Biochemist: What surface does this minibinder cover on its target, an alpha/beta fold hydrolase?

The target is: MKEEYKKWYSPTLGKDMEMLVYGHYGTPLIIFPTTLGRFYESRDFKLIESARHLVNEGKVKIYCPDTINDLSWYNKGIHPADRVKNHIVFEQFIKDEVVDAIRHEYGIDKVAVGGASFGGYSAANFAFKNPHLVSHLISMSGSFDIRSFMDGHYDDNVYFNNPVDYLHNSDNPELWNLKITLGYGEWDICKDANLALSNILSSKNIPHWLDERRWAEHDWPLWRMMFPDYISKL

The starting binder is: MEDYGLEELFSEESLEEIEEFLEYLEEQIEFYIESGDGESLINAMFRFAQRMASRQKNKDQAEAAAKLFPFLLEKAAEVLSR

Computed backbone of the complex, before any changes:
Amino acid sequence: MKEEYKKWYSPTLGKDMEMLVYGHYGTPLIIFPTTLGRFYESRDFKLIESARHLVNEGKVKIYCPDTINDLSWYNKGIHPADRVKNHIVFEQFIKDEVVDAIRHEYGIDKVAVGGASFGGYSAANFAFKNPHLVSHLISMSGSFDIRSFMDGHYDDNVYFNNPVDYLHNSDNPELWNLKITLGYGEWDICKDANLALSNILSSKNIPHWLDERRWAEHDWPLWRMMFPDYISKL
Amino acid sequence: MEDYGLEELFSEESLEEIEEFLEYLEEQIEFYIESGDGESLINAMFRFAQRMASRQKNKDQAEAAAKLFPFLLEKAAEVLSR
């Protein structure tokens, strides 16, 4: 399987950023790490390995950028308002330095985004805010309500980065063209989060696949089974 | 399943779900082992046994769990030995 390591100075973030890239051809897919996961998380937990055959046959080209979750959502040393502001800068980095680079290199309009757990939040928030840039959303056991990170703080930046809040009022026509997959396990701690998001999407007649896997928990074994299934539909 | 007395402990509906879970095990067990997730496989069998047992009357719950979980472990071992 072709693997490529990239490191560059991000003018948007004001620091060096790292990324792993898998494959040679196919739908470009950005996979966001979980919680405090790094750019190598999907390699180390064998998520990439679960899709080896699809990567090798040129169905998908997978991009695994690093995050700044330790400087944003998970930084208890800064005010909650600044946690969400730092995430907004991270999304600008993804848009300007990852997505736009892919679009320019391959002459395409849209990319796929995905991730597991908090990576599912990162993918969903980006996709719903930028549906003109995103063809597919693949959320595996995602969560879609970041208010638990806010210590009771709430402002417009929180609203516009909390899908379960802003999606009710979203009317960008491109949302109805987004191919949405919400995978979760029957015993998943995020089951209710996926049902809630699905209810919002259904209330707006936004097509999506709500895929419950019986007897499965919030864990990498579930995501390794889901991932090749979802990739095969790109 | 008859060797473990499960047919006497569980309803037809529950026995059908147990059979569906056995099919799942047979299909997925190599995947769990090859990915190094043997603990997750054991936990799935244990949680399944707990959920099926919780459907029984209180007096039968301990017996149902005590018979179903070893049965699942034996079936997993049979699949691995093939």

Structural biologist: It covers loops carrying target Trp187, Arg214, Trp215 and Glu217, and a helix carrying Pro221, Arg224 and Met225. The binder's first helix runs from Trp215 across to Arg224, while its second meets Pro221, Glu217 and Trp187. Every structure here is predicted, and the binding outcomes are computed from those structures, not measured.

Biochemist: What does R47I+F48L do?

Structural biologist: Predicted affinity falls. In the binder's second helix, Arg47 forms a salt bridge with target Glu217 and rests against Trp187, while Phe48 touches Trp187 and Trp215. The mutant cannot be placed reliably on the target, so I can only infer that losing the charge, the ring or both is costly.

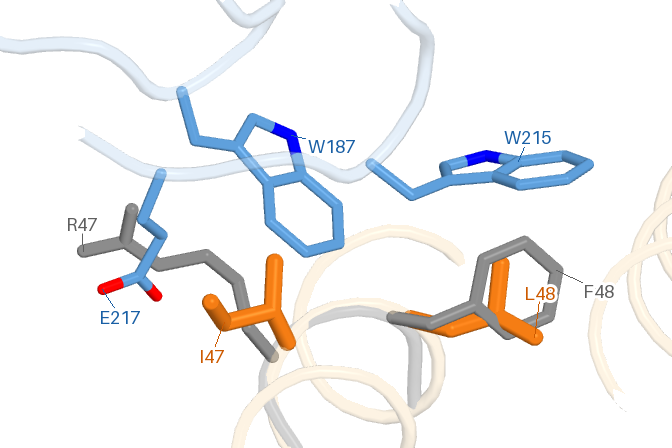
R47I+F48L is overlaid on the starting pose near target Trp187, Trp215 and Glu217, with old side chains gray, new ones orange and target residues blue. Throughout, dashed lines are the polar contacts of just the one model drawn; a bond that most other predictions lack is treated as absent in the text.

Biochemist: And F21W+R51Y?

Structural biologist: That mutant is predicted to bind worse. Binder Phe21, in the first helix, lies against target Trp215, and binder Arg51, in the second, against Trp187. One mutation enlarges a ring and the other replaces a flexible cation with a ring, but without a dependable pose I cannot blame either.

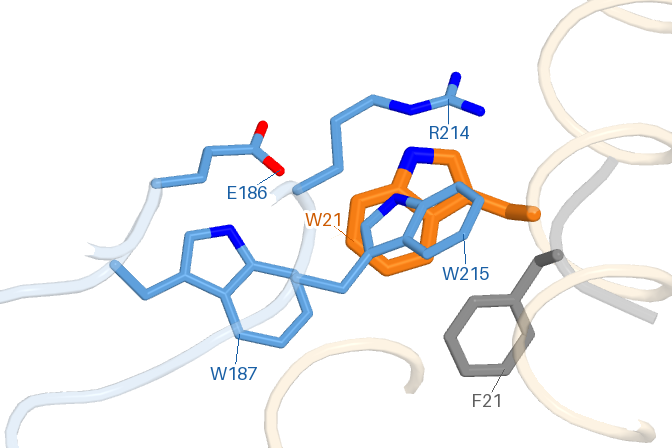
F21W is overlaid on the starting pose near target Trp187, Arg214 and Trp215.

Biochemist: What about E20W?

Structural biologist: It is inferior by the score. Binder Glu20, in the first helix, pairs with target Arg214 and leans on Trp215. The new contacts are uncertain, but tryptophan cannot supply that salt bridge.

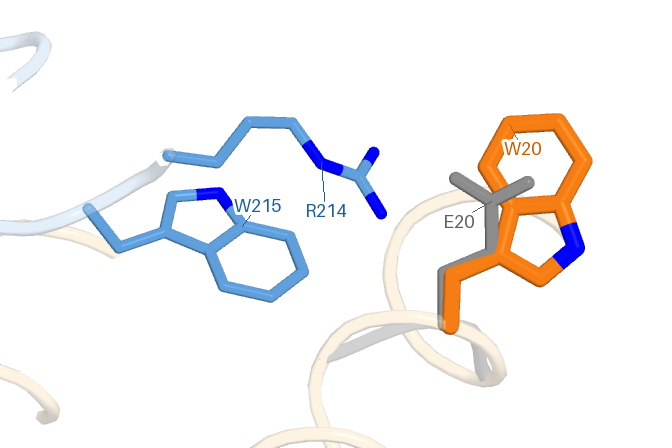
E20W is overlaid on the starting pose beside target Arg214 and Trp215.

Biochemist: And E20F, at the same position?

Structural biologist: It is also expected to be a weaker binder, with no trustworthy placement. Both aromatic replacements remove the acid facing target Arg214, which suggests the charge matters more than extra ring surface beside Trp215.

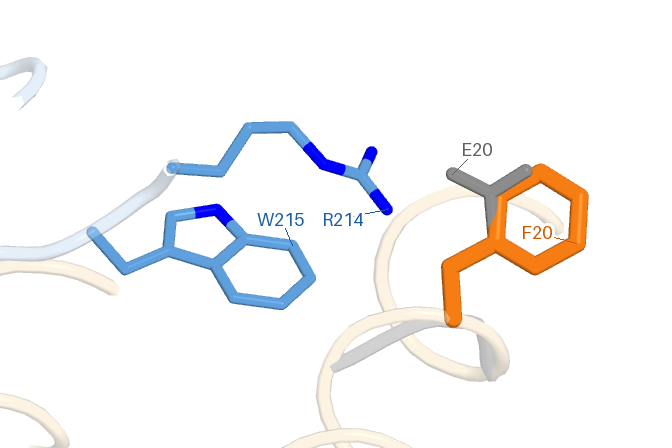
E20F is overlaid on the starting pose beside target Arg214 and Trp215.

Biochemist: How does Q28F+R51F fare?

Structural biologist: Its predicted affinity falls. Binder Gln28, in the first helix, originally touches target Met225, and binder Arg51 touches Trp187. Phenylalanine might seem suited to both nonpolar partners, but the modelled complex is too uncertain to explain the loss.

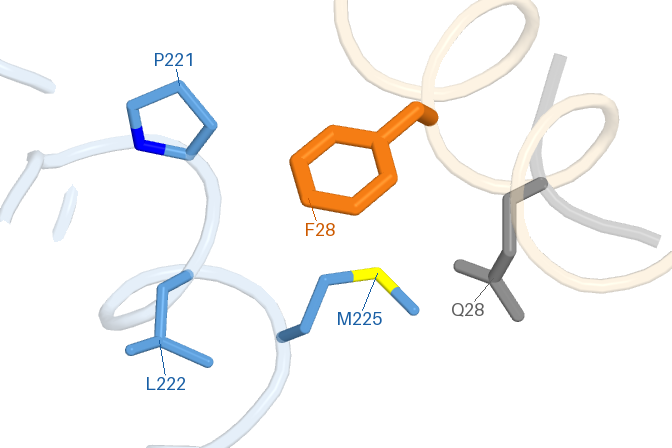
Q28F is shown with target Pro221, Leu222 and Met225.

Biochemist: What happens with F21L+Y24I?

Structural biologist: The mutant is predicted to bind worse. Binder Phe21 and Tyr24 sit about a helical turn apart, both against target Trp215. Branched side chains may fit that flat indole less well than rings do, though their placement is unresolved.

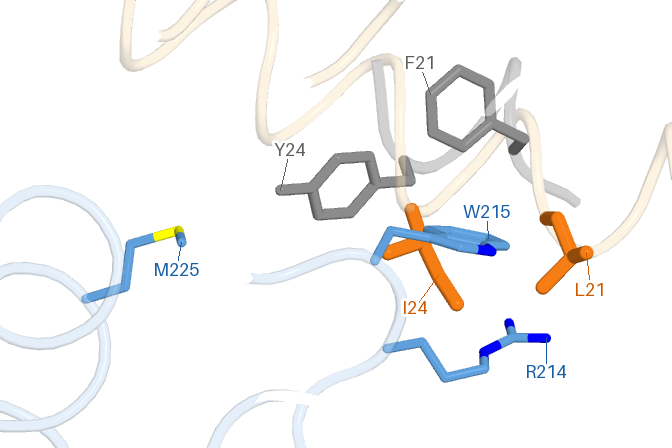
F21L+Y24I is overlaid on the starting pose near target Arg214, Trp215 and Met225.

Biochemist: And Y24I alone?

Structural biologist: It too is inferior by the score, again without a reliable pose. Replacing binder Tyr24 is therefore enough to do harm, plausibly because its ring helps hold target Trp215.

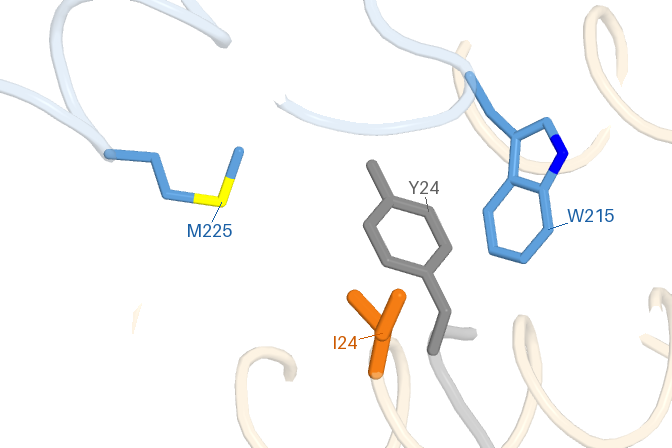
Y24I is shown with target Trp215 and Met225.

Biochemist: What about E17M+F21L?

Structural biologist: Predicted affinity falls, so the starting design remains the current lead. Binder Glu17, in the first helix, only grazes target Trp215, and the mutant's contacts are uncertain. Every mutant lacking Phe21 loses ground, hinting that its ring matters, but none changes it alone.

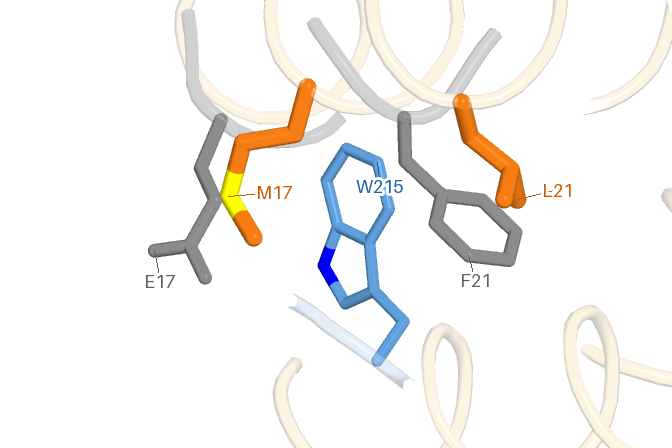
E17M+F21L is shown with target Trp215.

Biochemist: What does Q28N+S35N do?

Structural biologist: Predicted affinity rises sharply, and this becomes the current lead. In the first helix, the shorter Asn28 still touches target Met225, and the larger Asn35 still touches Arg224. Elsewhere, binder Glu17 gains a hydrogen bond to Trp215, and binder Tyr32 shifts from Pro221 to Met225. The helix may settle more snugly, though neither mutation can take the credit alone.

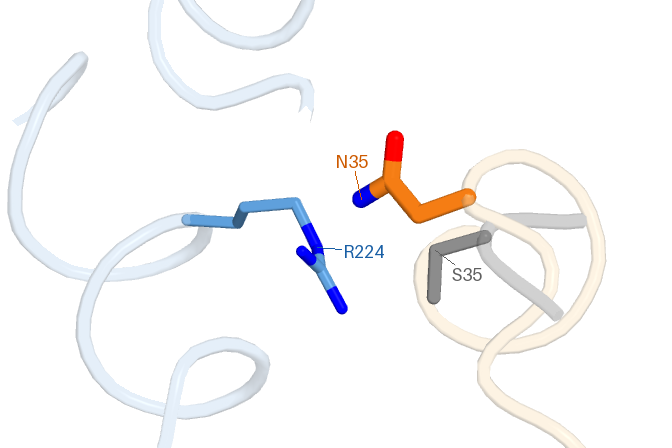
S35N is shown with target Arg224.

Biochemist: And A44I on that background?

Structural biologist: It is predicted to bind better and becomes the current lead. In the second helix, binder Ile44 only brushes target Trp187 and Trp215, as alanine does, and binder Ser40 loses a contact with Pro221. More nonpolar bulk near the tryptophans may help, but the contacts do not explain the gain.

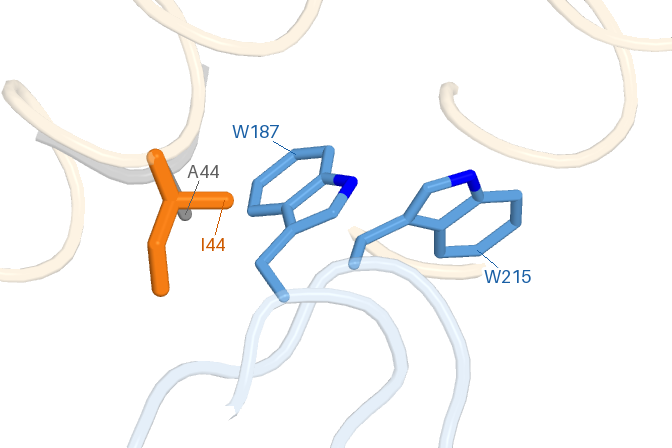
A44I is shown with target Trp187 and Trp215.

Biochemist: How does R47A+R51Y compare?

Structural biologist: It is expected to be a weaker binder than the current lead. Binder Tyr51 keeps the contact with target Trp187, but Ala47 hardly reaches that ring and loses the salt bridge to Glu217. At Trp215, binder Glu17 loses its hydrogen bond and Glu20 its packing. These losses probably outweigh Ser40's return to Pro221.

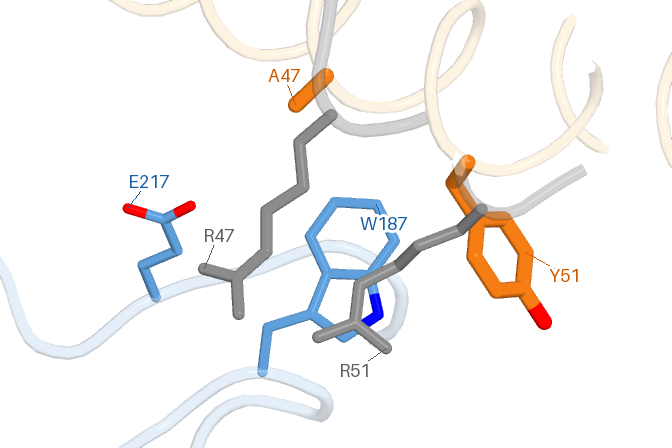
R47A+R51Y is shown with target Trp187 and Glu217.

Biochemist: What about D37E?

Structural biologist: Predicted affinity falls steeply. Binder Asp37, in the second helix, rests on target Pro221 and forms a salt bridge with Arg224. Glu37 keeps the bridge but lies against Arg224 instead of Pro221. Binder Phe31 leaves Arg224, Arg47 leaves Trp187, and Glu17 approaches the like charge of target Glu186. Although binder Ser40 and Phe48 gain contacts, the extra methylene seems to push the interface out of register.

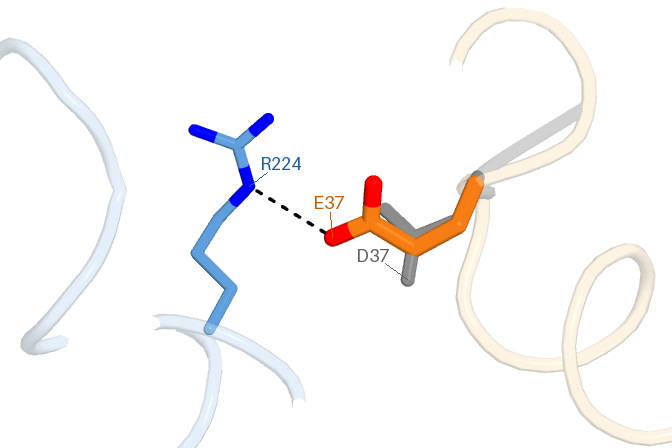
D37E is shown with target Arg224, with the earlier binder overlaid on the new pose.

Biochemist: And D37S?

Structural biologist: That mutant is far inferior by the score. Binder Ser37 merely skims target Ser50 and Arg224, giving up both the salt bridge and the Pro221 contact. Together with D37E, this suggests the position needs both aspartate's charge and its short reach.

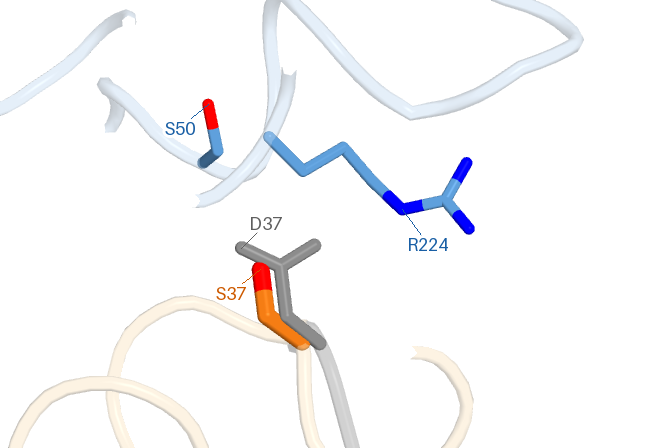
D37S is shown with target Ser50 and Arg224, with the earlier binder overlaid on the new pose.

Biochemist: What does F31Y do?

Structural biologist: Predicted affinity is essentially unchanged, so the current lead keeps Phe31. Either ring, projecting from the first helix, lies against target Arg224 and Met225. Tyrosine adds a hydrogen bond to Arg224, and binder Ser40 gains one to target Asp219, but these may simply replace bonds to water.

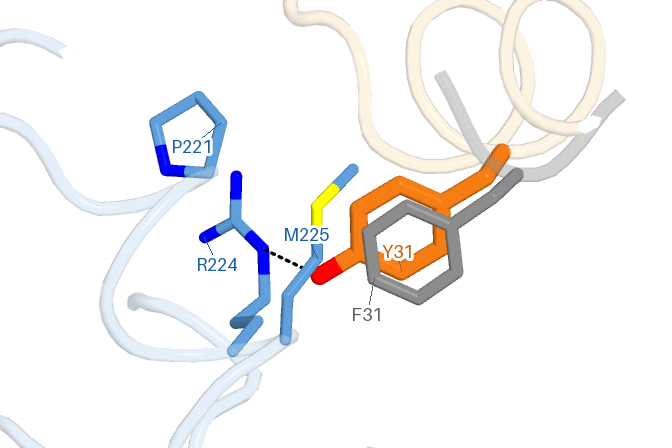
F31Y is shown with target Pro221, Arg224 and Met225.

Biochemist: And F31Q+I44W?

Structural biologist: It is expected to be a much stronger binder and becomes the current lead. Where isoleucine makes only glancing contact, binder Trp44 presses against target Trp215 and hydrogen-bonds to its backbone. Binder Gln31 keeps Met225 but releases Arg224. Binder Glu17 now also packs against Trp215, Ser40 against Pro221 and Phe48 against Trp187, which Arg47 leaves. An indole offering both a broad face and a hydrogen-bond donor plausibly suits this loop, but the two mutations' effects cannot be separated.

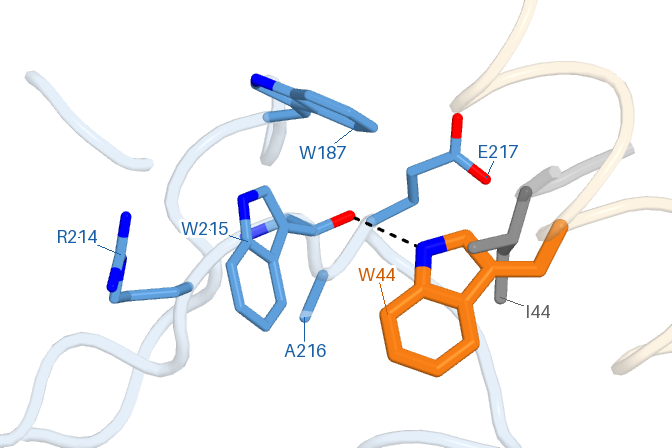
I44W is shown with target Trp187, Trp215, Ala216 and Glu217.

Biochemist: Which design is best overall?

Structural biologist: The one carrying Q28N+F31Q+S35N+A44W, which has a confidently modelled interface and is predicted to bind far better than the start.

Its sequence is: MEDYGLEELFSEESLEEIEEFLEYLEENIEQYIENGDGESLINWMFRFAQRMASRQKNKDQAEAAAKLFPFLLEKAAEVLSR

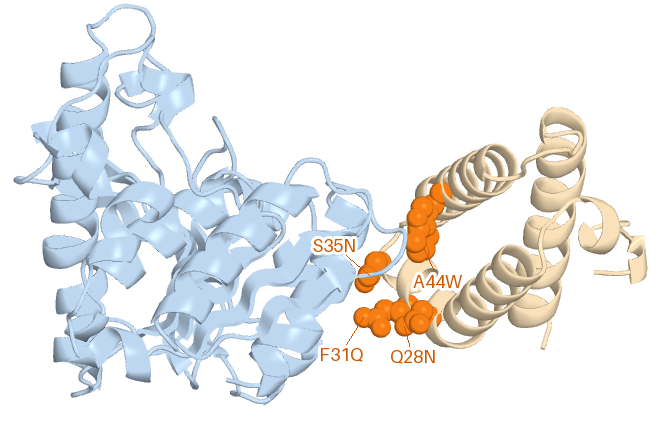
The final complex shows the target in pale blue and the binder in pale orange, with side chains that differ from the start as orange spheres.

Biochemist: So what does this target want from a binder?

Structural biologist: The predictions favor aromatic side chains around target Trp215, supplied by binder Phe21, Tyr24, Trp44 and Phe48, with a hydrogen bond from Glu17. Binder Phe48 and Arg51 cover target Trp187. They also favor matched charges: binder Glu20 with Arg214, Arg47 with Glu217, and especially the short Asp37 with Arg224. Facing target Arg224 and Met225, the best design has amides at binder positions 28, 31 and 35, though each is assessed only in combination.

The predictions argue against lengthening or neutralizing Asp37, putting a ring in place of Glu20, or trading Tyr24 for isoleucine. Paired mutations also suggest caution in replacing Phe21, Arg47, Phe48 or Arg51.